# Substitutions in a minibinder against a bacterial HTH-like domain-containing protein

The target, a bacterial HTH-like domain-containing protein: MTEKQLGEILSQMYMRAPEGYKVTFIHLFGIKYAEEIIKNKLSIKKILEYSNVKPSFVTEISKGIKLSRYVTNTIN

The starting minibinder, 75 residues long: QNIEEANSEIFDAVLEILESRYDEIKKDDRSALFKYVPLAGGFVADIDISNDGTLTITHRKEGSDDAFTITLELK

Here is the predicted structure of the unmutated complex.
């Protein structure tokens, strides 16, 4: 997958998140797509640039990626 | 706003627990419950790890029935 495709997915997840749980869905994105991001050496910064999510949320995506070592996310 | 800060803190707490105890939990096939993890704004998290490897995170305001639940699987 490309950084643009992932940015579009991140936007969809962010928009669908219940109010108050926007950051939570950013974390879930990081868990779900961690392997894709790491394997293809994708830039989190570029993924955010293709999204409607603030660039300052790089840290929150990174938390999800770190957690992916221990857990699998099955949420679509 | 305080709820979004709490949600960020939930993942910090989960990451800390797993970084310190993941190998122990997986090896021993033990369940664990971390109730009333205090968060910003009077929110609490219940972090439950069942013996089948299901991680359940329940985010709620203290004393409220209103809650949001996330389910993940341990690798």
């Amino acid at each position: 997958m490309t950084e643009k495709q992932l940015g579009e997915i991140l936007s969809q997840m962010y928009m669908r998140a219940p109010e108050g749980y926007k950051v939570t869905f950013i974390h879930l994105f990081g868990i779900k797509y961690a392997e894709e991001i790491i394997k293809n050496k994708l830039s989190i910064k570029k993924i955010l640039e293709y999204s409607n999510v603030k660039p300052s949320f790089v840290t929150e995506i990174s938390k999800g990626i770190k957690l992916s070592r221990y857990v699998t996310n099955t949420i679509n | 706003q305080n709820i979004e800060e709490a949600n960020s803190e939930i993942f910090d707490a989960v990451l800390e627990i797993l970084e310190s105890r993941y190998d122990e939990i997986k090896k021993d096939d033990r369940s664990a419950l971390f109730k009333y993890v205090p968060l910003a704004g009077g929110f609490v998290a219940d972090i439950d790890i069942s013996n089948d490897g299901t991680l359940t995170i329940t985010h709620r305001k203290e004393g409220s029935d209103d809650a949001f639940t996330i389910t993940l699987e341990l690798k």

The site includes two helical stretches of the target, around Lys22 to Ile31 and Glu60 to Tyr70, with their adjoining loops. The binder lays its first helix across them, from target Gly20 to Tyr70, while its fourth strand pairs with the backbone of target Thr72.

All structures and outcomes here come from computation, and none from experiment. Substitutions are always in the binder.

## Candidate 1

Q: Binder Phe11 rests on target His27 and Leu67, while Ala67, in a binder loop, has no steady partner. What follows from p.Phe11Ala and p.Ala67Glu?

A: The candidate is predicted to bind more tightly, and both substitutions carry forward. Ala11 touches target His27 and Lys63, and Glu67 grazes target Tyr21. A smaller side chain may let the helix settle more comfortably, though neither substitution is tested alone.

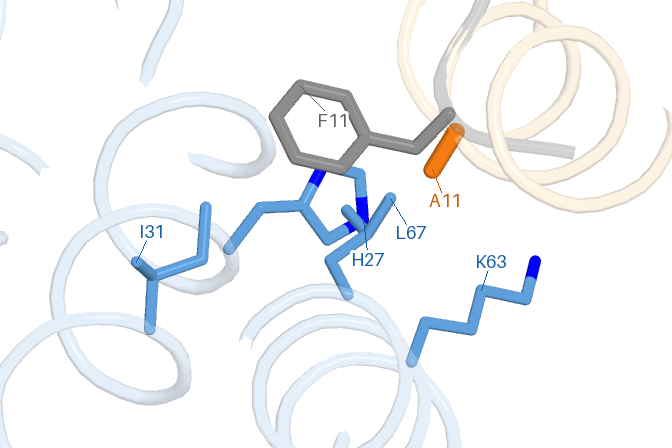
Binder p.Phe11Ala, with the old side chain gray, the new one orange, and target His27, Ile31, Lys63 and Leu67 blue. Each close-up shows one of several predicted models, with close polar atoms joined by dashes; the text goes by what most predictions agree on, which may be fewer bonds.

## Candidate 2

Q: Binder Phe68 covers target Pro18, Tyr21 and Phe25, and Leu72 meets target Ile31, Val71 and Asn73. Glu73 hydrogen-bonds to the target backbone at Thr72, and Lys75 does so at Ser68 and Tyr70. How do p.Phe68Leu, p.Leu72Phe, p.Glu73Pro and p.Lys75Arg fare?

A: They score below the best design so far. The backbone pairing survives, but Leu68 reaches only target Tyr21. Lost aromatic packing may outweigh new contacts such as that of Phe72 with target Leu28.

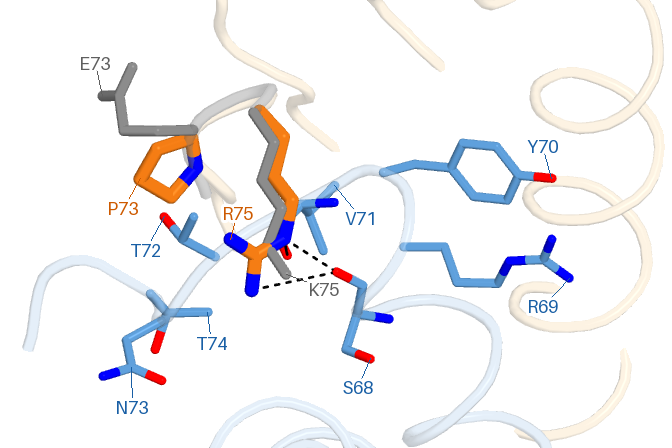
Binder p.Lys75Arg and p.Glu73Pro beside target Ser68 through Thr74.

## Candidate 3

Q: Binder Ala11 touches target His27 and Lys63, and Leu72 lies against target Ile31, Val71 and Asn73. What about p.Ala11Gln with p.Leu72Trp?

A: The modelled interaction gets much weaker. Gln11 keeps only target His27. Trp72 reaches target Leu67, which binder Val14 no longer touches, suggesting that added bulk disturbs the helix's packing.

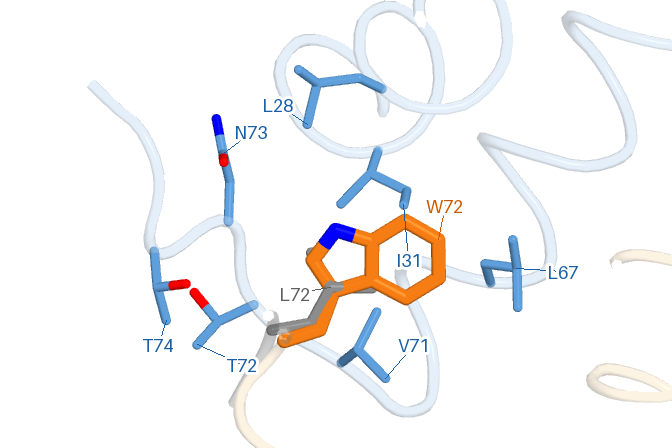
Binder p.Leu72Trp among target Leu28, Ile31, Leu67 and Val71.

## Candidate 4

Q: Binder Glu4 hydrogen-bonds to the target backbone from Tyr21 to Val23. Ala11 meets target His27, Phe68 covers target Pro18, Tyr21 and Phe25, and Glu73 pairs with target Thr72. What do p.Glu4Ala, p.Ala11Leu, p.Phe68Tyr and p.Glu73Tyr do?

A: Predicted binding is about unchanged, and the substitutions are not kept. Ala4 loses the hydrogen bonds and Tyr68 loses target Pro18, while Leu11 adds target Leu67 and Tyr73 lies along target Thr72, Thr74 and Ile75. Gains and losses may cancel.

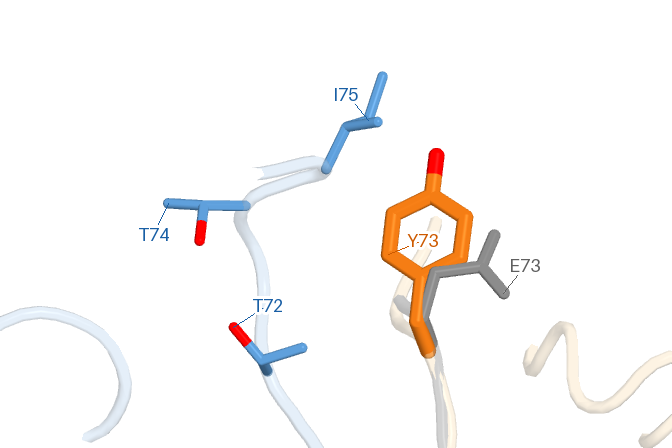
Binder p.Glu73Tyr with target Thr72, Thr74 and Ile75.

## Candidate 5

Q: Binder Asp12 forms a salt bridge with target Lys63, and Phe68 covers the patch around target Tyr21. Thr71 touches target Ile75, and Leu74 brushes target Tyr70 and Val71. Where do p.Asp12Gln, p.Phe68Leu, p.Thr71Leu and p.Leu74Asn lead?

A: This candidate scores far below the best design so far. Neutral Gln12 touches target Lys63 without the salt bridge, and Leu68 again misses target Pro18 and Phe25. Both losses plausibly contribute.

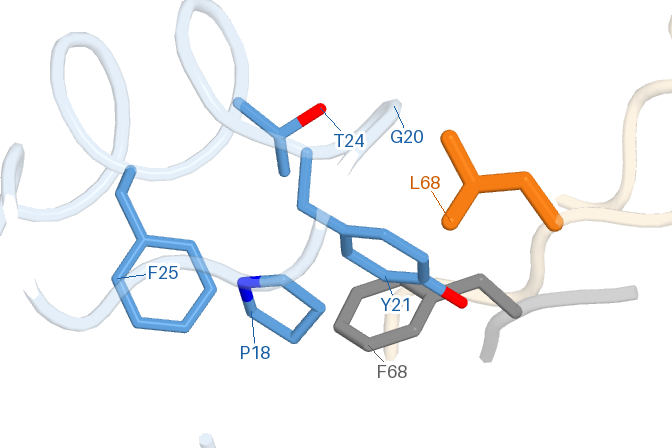
Binder p.Phe68Leu facing target Pro18, Tyr21, Thr24 and Phe25.

## Candidate 6

Q: Along the binder's first helix, Ile3 touches target Gly20 and Leu18 touches target Tyr70. What is the effect of p.Ile3Trp and p.Leu18Val?

A: The candidate is predicted to bind more weakly. Trp3 adds target Lys22 and Val18 retains target Tyr70, while other contacts come and go. These shifts do not clearly explain the result.

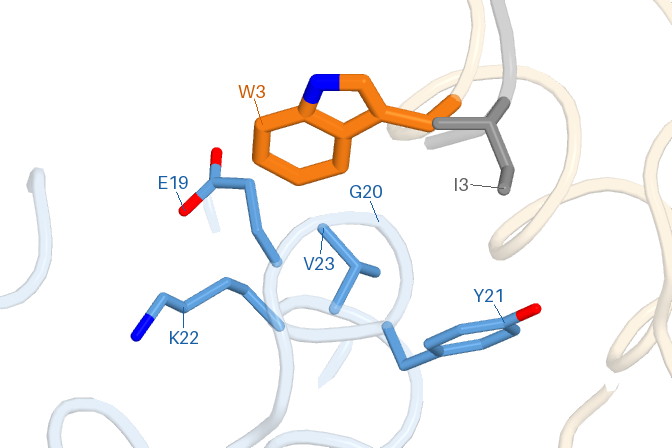
Binder p.Ile3Trp near target Glu19 through Val23.

## Candidate 7

Q: Binder Glu4 bonds to the target backbone at Tyr21 to Val23, and Leu72 contacts target Ile31, Val71 and Asn73. What happens with p.Glu4Arg and p.Leu72Val?

A: The modelled interaction gets weaker. Arg4 trades the backbone bonds for one to target Tyr14 and sits near the positive target Lys54. Val72 reaches only target Val71. Charge repulsion and reduced packing are both likely costs.

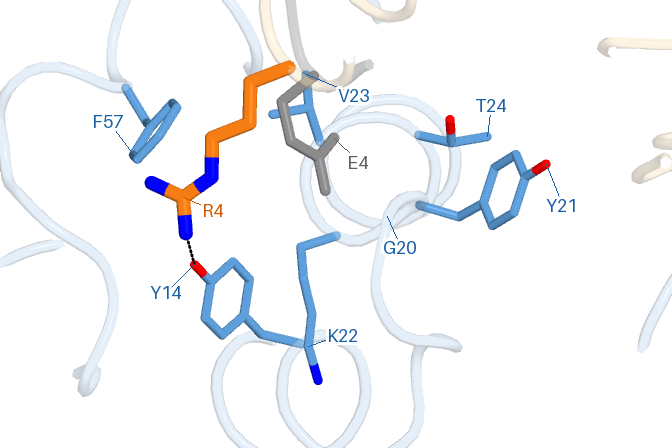
Binder p.Glu4Arg with target Tyr14, Gly20 through Thr24, and Phe57.

## Candidate 8

Q: Binder Val14 leans on target Leu67, and Glu73 pairs with target Thr72. How does the design respond to p.Val14Asp and p.Glu73Asp?

A: It is predicted to bind much more weakly. Asp73 keeps the pairing and adds a hydrogen bond to target Thr74, but Asp14 scarcely reaches target Leu67. A charge beside that hydrophobic residue is a plausible problem, since carboxylates are costly to strip of water.

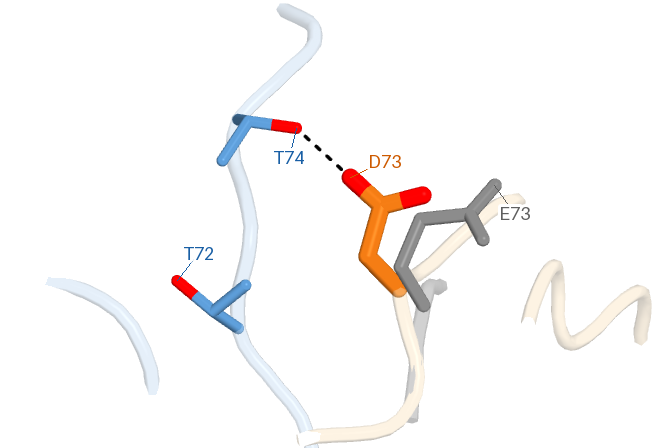
Binder p.Glu73Asp beside target Thr72 and Thr74.

## Candidate 9

Q: Binder Tyr22 rests on target Tyr70. The target backbone bonds to binder Glu4 at Tyr21 to Val23, to binder Glu73 at Thr72, and to binder Lys75 at Ser68 and Tyr70. What comes of p.Glu4Leu, p.Tyr22Arg, p.Glu73Tyr and p.Lys75Leu?

A: The combination scores below the best design so far. Leu4 loses its position's hydrogen bonds, Leu75 loses the one to target Ser68, and Arg22 only skims target Tyr70. Extra packing by Tyr73 apparently cannot compensate.

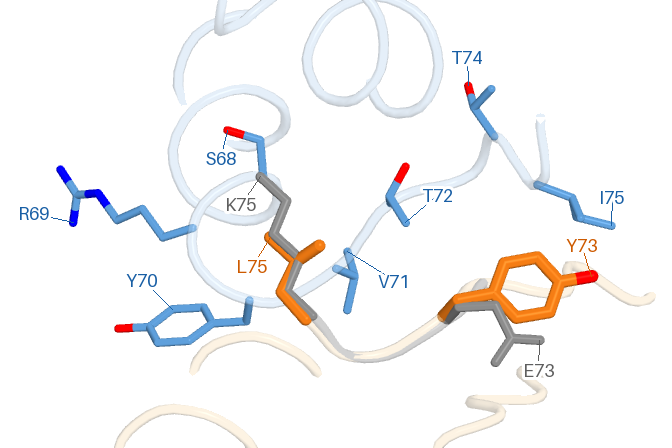
Binder p.Lys75Leu and p.Glu73Tyr along target Ser68 through Thr72, Thr74 and Ile75.

## Candidate 10

Q: Binder Asn7 hydrogen-bonds to target Gly20 and Thr24, and Glu73 to target Thr72. What do p.Asn7Met and p.Glu73Arg bring?

A: The candidate scores about level with the best design so far and is set aside. Met7 lies against target Tyr21 and Val23, and Arg73 adds target Thr74. New packing may offset the hydrogen bonds lost with Asn7.

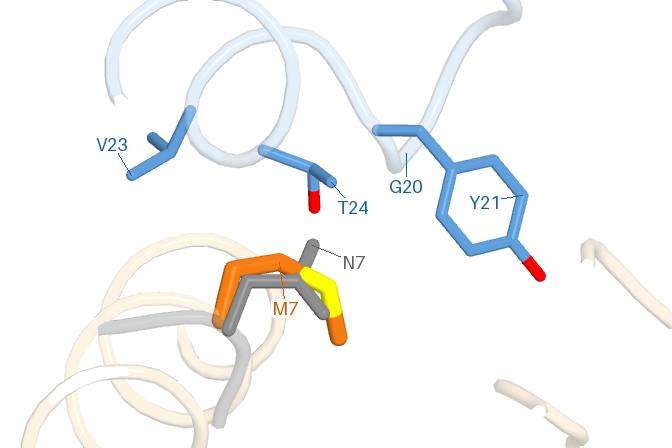
Binder p.Asn7Met with target Gly20, Tyr21, Val23 and Thr24.

## Candidate 11

Q: Binder Glu4 and Lys75 bond to the target backbone at opposite ends of the site. Asp12 pairs with target Lys63, and Leu72 meets target Ile31, Val71 and Asn73. How do p.Glu4Pro, p.Asp12Glu, p.Leu72Met and p.Lys75Arg compare?

A: The modelled interaction becomes far weaker. Glu12 preserves the salt bridge and Arg75 the backbone bonds, but Pro4 merely grazes target Val23 and Met72 keeps only target Val71. Those losses may be compounded by proline straining the helix.

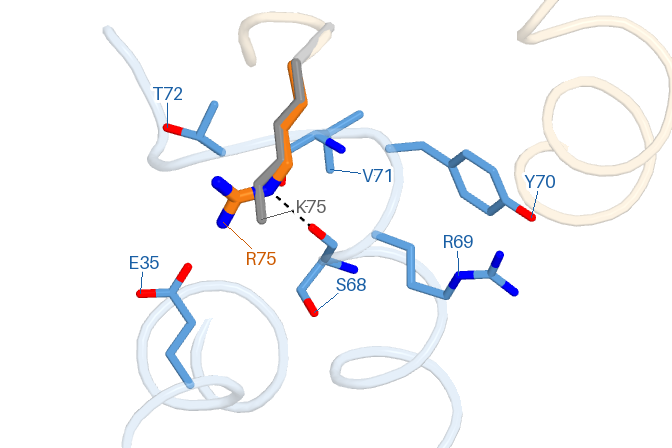
Binder p.Lys75Arg near target Glu35 and Ser68 through Thr72.

## Candidate 12

Q: Binder Leu18 and Lys75 both touch target Tyr70, and Lys75 also bonds to the backbone of target Ser68. What follows from p.Leu18Phe and p.Lys75Ile?

A: Weaker binding is predicted. Phe18 gains target Val71, and Ile75 keeps its backbone pairing with target Tyr70. However, isoleucine has no side-chain donor for target Ser68, and that missing bond may account for part of the decline.

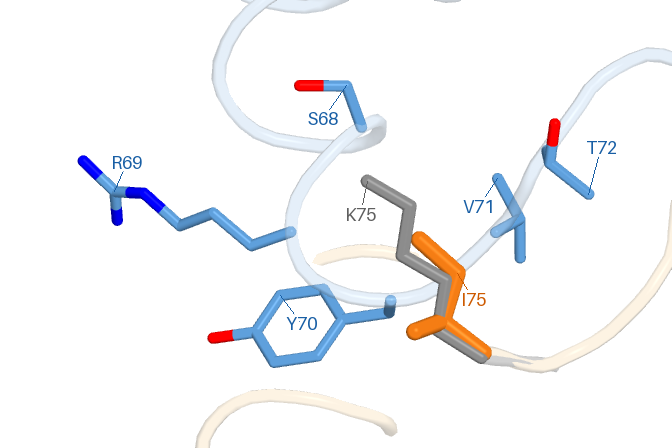
Binder p.Lys75Ile beside target Ser68 through Thr72.

## Candidate 13

Q: Binder Ser8 hydrogen-bonds to target Glu60 and Lys63, and Leu15 lies on target Lys63, Lys66 and Leu67. Glu19 touches target Tyr70, and Glu73 pairs with target Thr72. What about p.Ser8Tyr, p.Leu15Asp, p.Glu19Trp and p.Glu73His?

A: Together they score below the best design so far. Tyr8 contacts target Val23 and Phe57 but loses the bond to target Glu60, and Trp19 hardly meets target Tyr70. Asp15 forms salt bridges with target Lys66 and Arg69, which may not repay placing a charge against target Leu67.

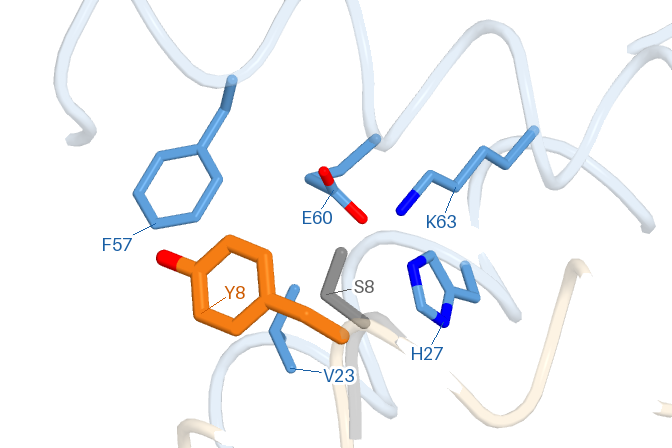
Binder p.Ser8Tyr among target Val23, His27, Phe57, Glu60 and Lys63.

## Candidate 14

Q: Binder Glu4 and Lys75 bond to the target backbone, Glu19 touches target Tyr70, and Leu74 brushes target Tyr70 and Val71. Where do p.Glu4Ile, p.Glu19Leu, p.Leu74Ser and p.Lys75Tyr take the design?

A: It scores far below the best design so far. Its placement on the target is too uncertain to read contacts from, so a loss of polar anchors at both ends remains a guess.

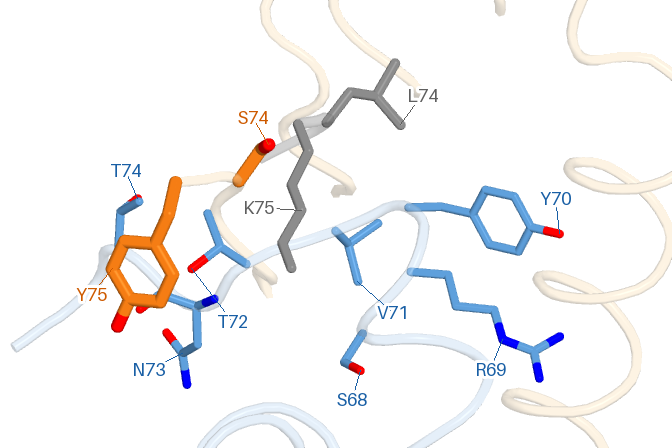
Binder p.Lys75Tyr and p.Leu74Ser, laid onto the earlier design's pose, with target Ser68 through Thr74.

## Candidate 15

Q: Binder Asn7 bonds to target Gly20 and Thr24, and Ser8 to target Glu60 and Lys63. Ala11 meets target His27, and Leu74 lightly touches target Tyr70 and Val71. What results from p.Asn7Ser, p.Ser8Asp, p.Ala11Tyr and p.Leu74Lys?

A: Predicted binding is much weaker, and no reliable arrangement of the complex emerges to explain why. Every replacement of binder Leu74 so far accompanies a large drop, so it may support the binder's fold, although it never changes alone.

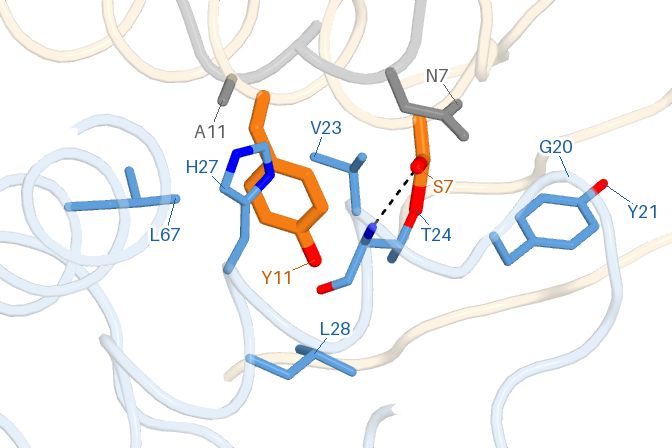
Binder p.Asn7Ser and p.Ala11Tyr with target Gly20, Tyr21, Thr24, His27 and Leu67.

## Candidate 16

Q: Binder Leu33 in the first strand, Asp66 in a loop and Thr69 in the fourth strand have no lasting target contact, while Glu73 pairs with target Thr72. What do p.Leu33Phe, p.Asp66Lys, p.Thr69Ile and p.Glu73Gln do?

A: The modelled interaction gets stronger, and this becomes the best design so far, with all four retained. Gln73 keeps the backbone pairing, and the other three still lack steady target partners. Small shifts around target Tyr21 and Lys63 offer no clear explanation, so the effect may be indirect.

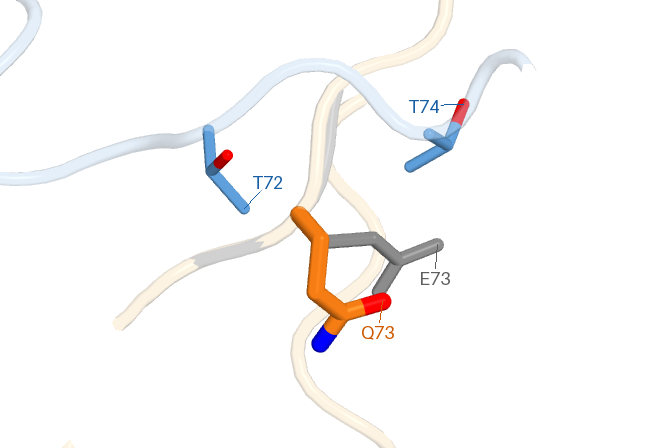
Binder p.Glu73Gln beside target Thr72 and Thr74.

## Candidate 17

Q: Binder Leu55, in the third strand, grazes target Val71, and Phe68 covers target Pro18, Tyr21 and Phe25. How do p.Leu55Val and p.Phe68Asp fare?

A: The candidate is predicted to bind more weakly. Val55 remains marginal, and Asp68 hydrogen-bonds to target Tyr21 but gives up target Pro18 and Phe25. Binder Ile3, Glu4 and Asn7 also stop packing against that tyrosine. The patch appears to prefer an aromatic ring.

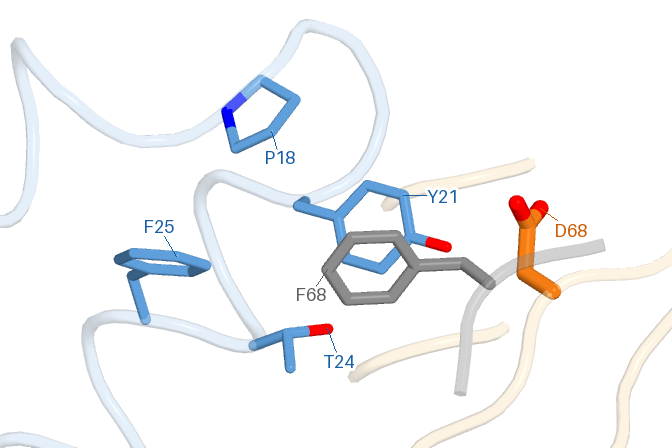
Binder p.Phe68Asp facing target Pro18, Tyr21, Thr24 and Phe25.

## The resulting design and its lessons

Candidate 16 is the overall best and scores far above the starting design. It carries p.Phe11Ala, p.Leu33Phe, p.Asp66Lys, p.Ala67Glu, p.Thr69Ile and p.Glu73Gln, and its interface is predicted with confidence.

Its sequence: QNIEEANSEIADAVLEILESRYDEIKKDDRSAFFKYVPLAGGFVADIDISNDGTLTITHRKEGSDKEFIITLQLK

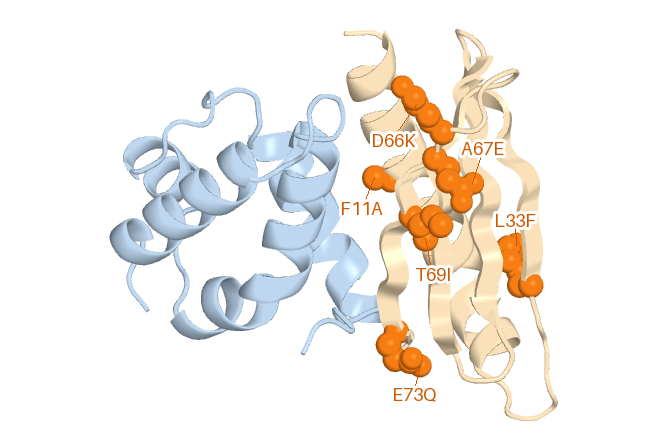
The whole final complex, with the target pale blue, the binder pale orange, and side chains that differ from the start as orange spheres.

Because substitutions always arrive in groups, each position's preference is an inference. On the binder's first helix, the predictions favor Ser8 and an acidic residue at 12 facing target Lys63, with hydrophobic Val14 and Leu15 over target Leu67. Alanine suits position 11, where leucine also seems tolerated. Glu4 usefully bonds to the target backbone, although one combination drops it without net cost.

Along the binder's fourth strand and tail, they favor an aromatic residue at 68 against target Tyr21 and Phe25, leucine at 72 spanning target Ile31 and Val71, leucine at 74, and a donor such as Lys75 for target Ser68. Position 73 pairs through its backbone and keeps that bond with many side chains.

The predictions argue against aspartate at binder positions 14, 15 and 68, a positive charge at 4, resizing Leu72, and exchanging the polar anchors at 4 and 75 for bulky hydrophobic side chains.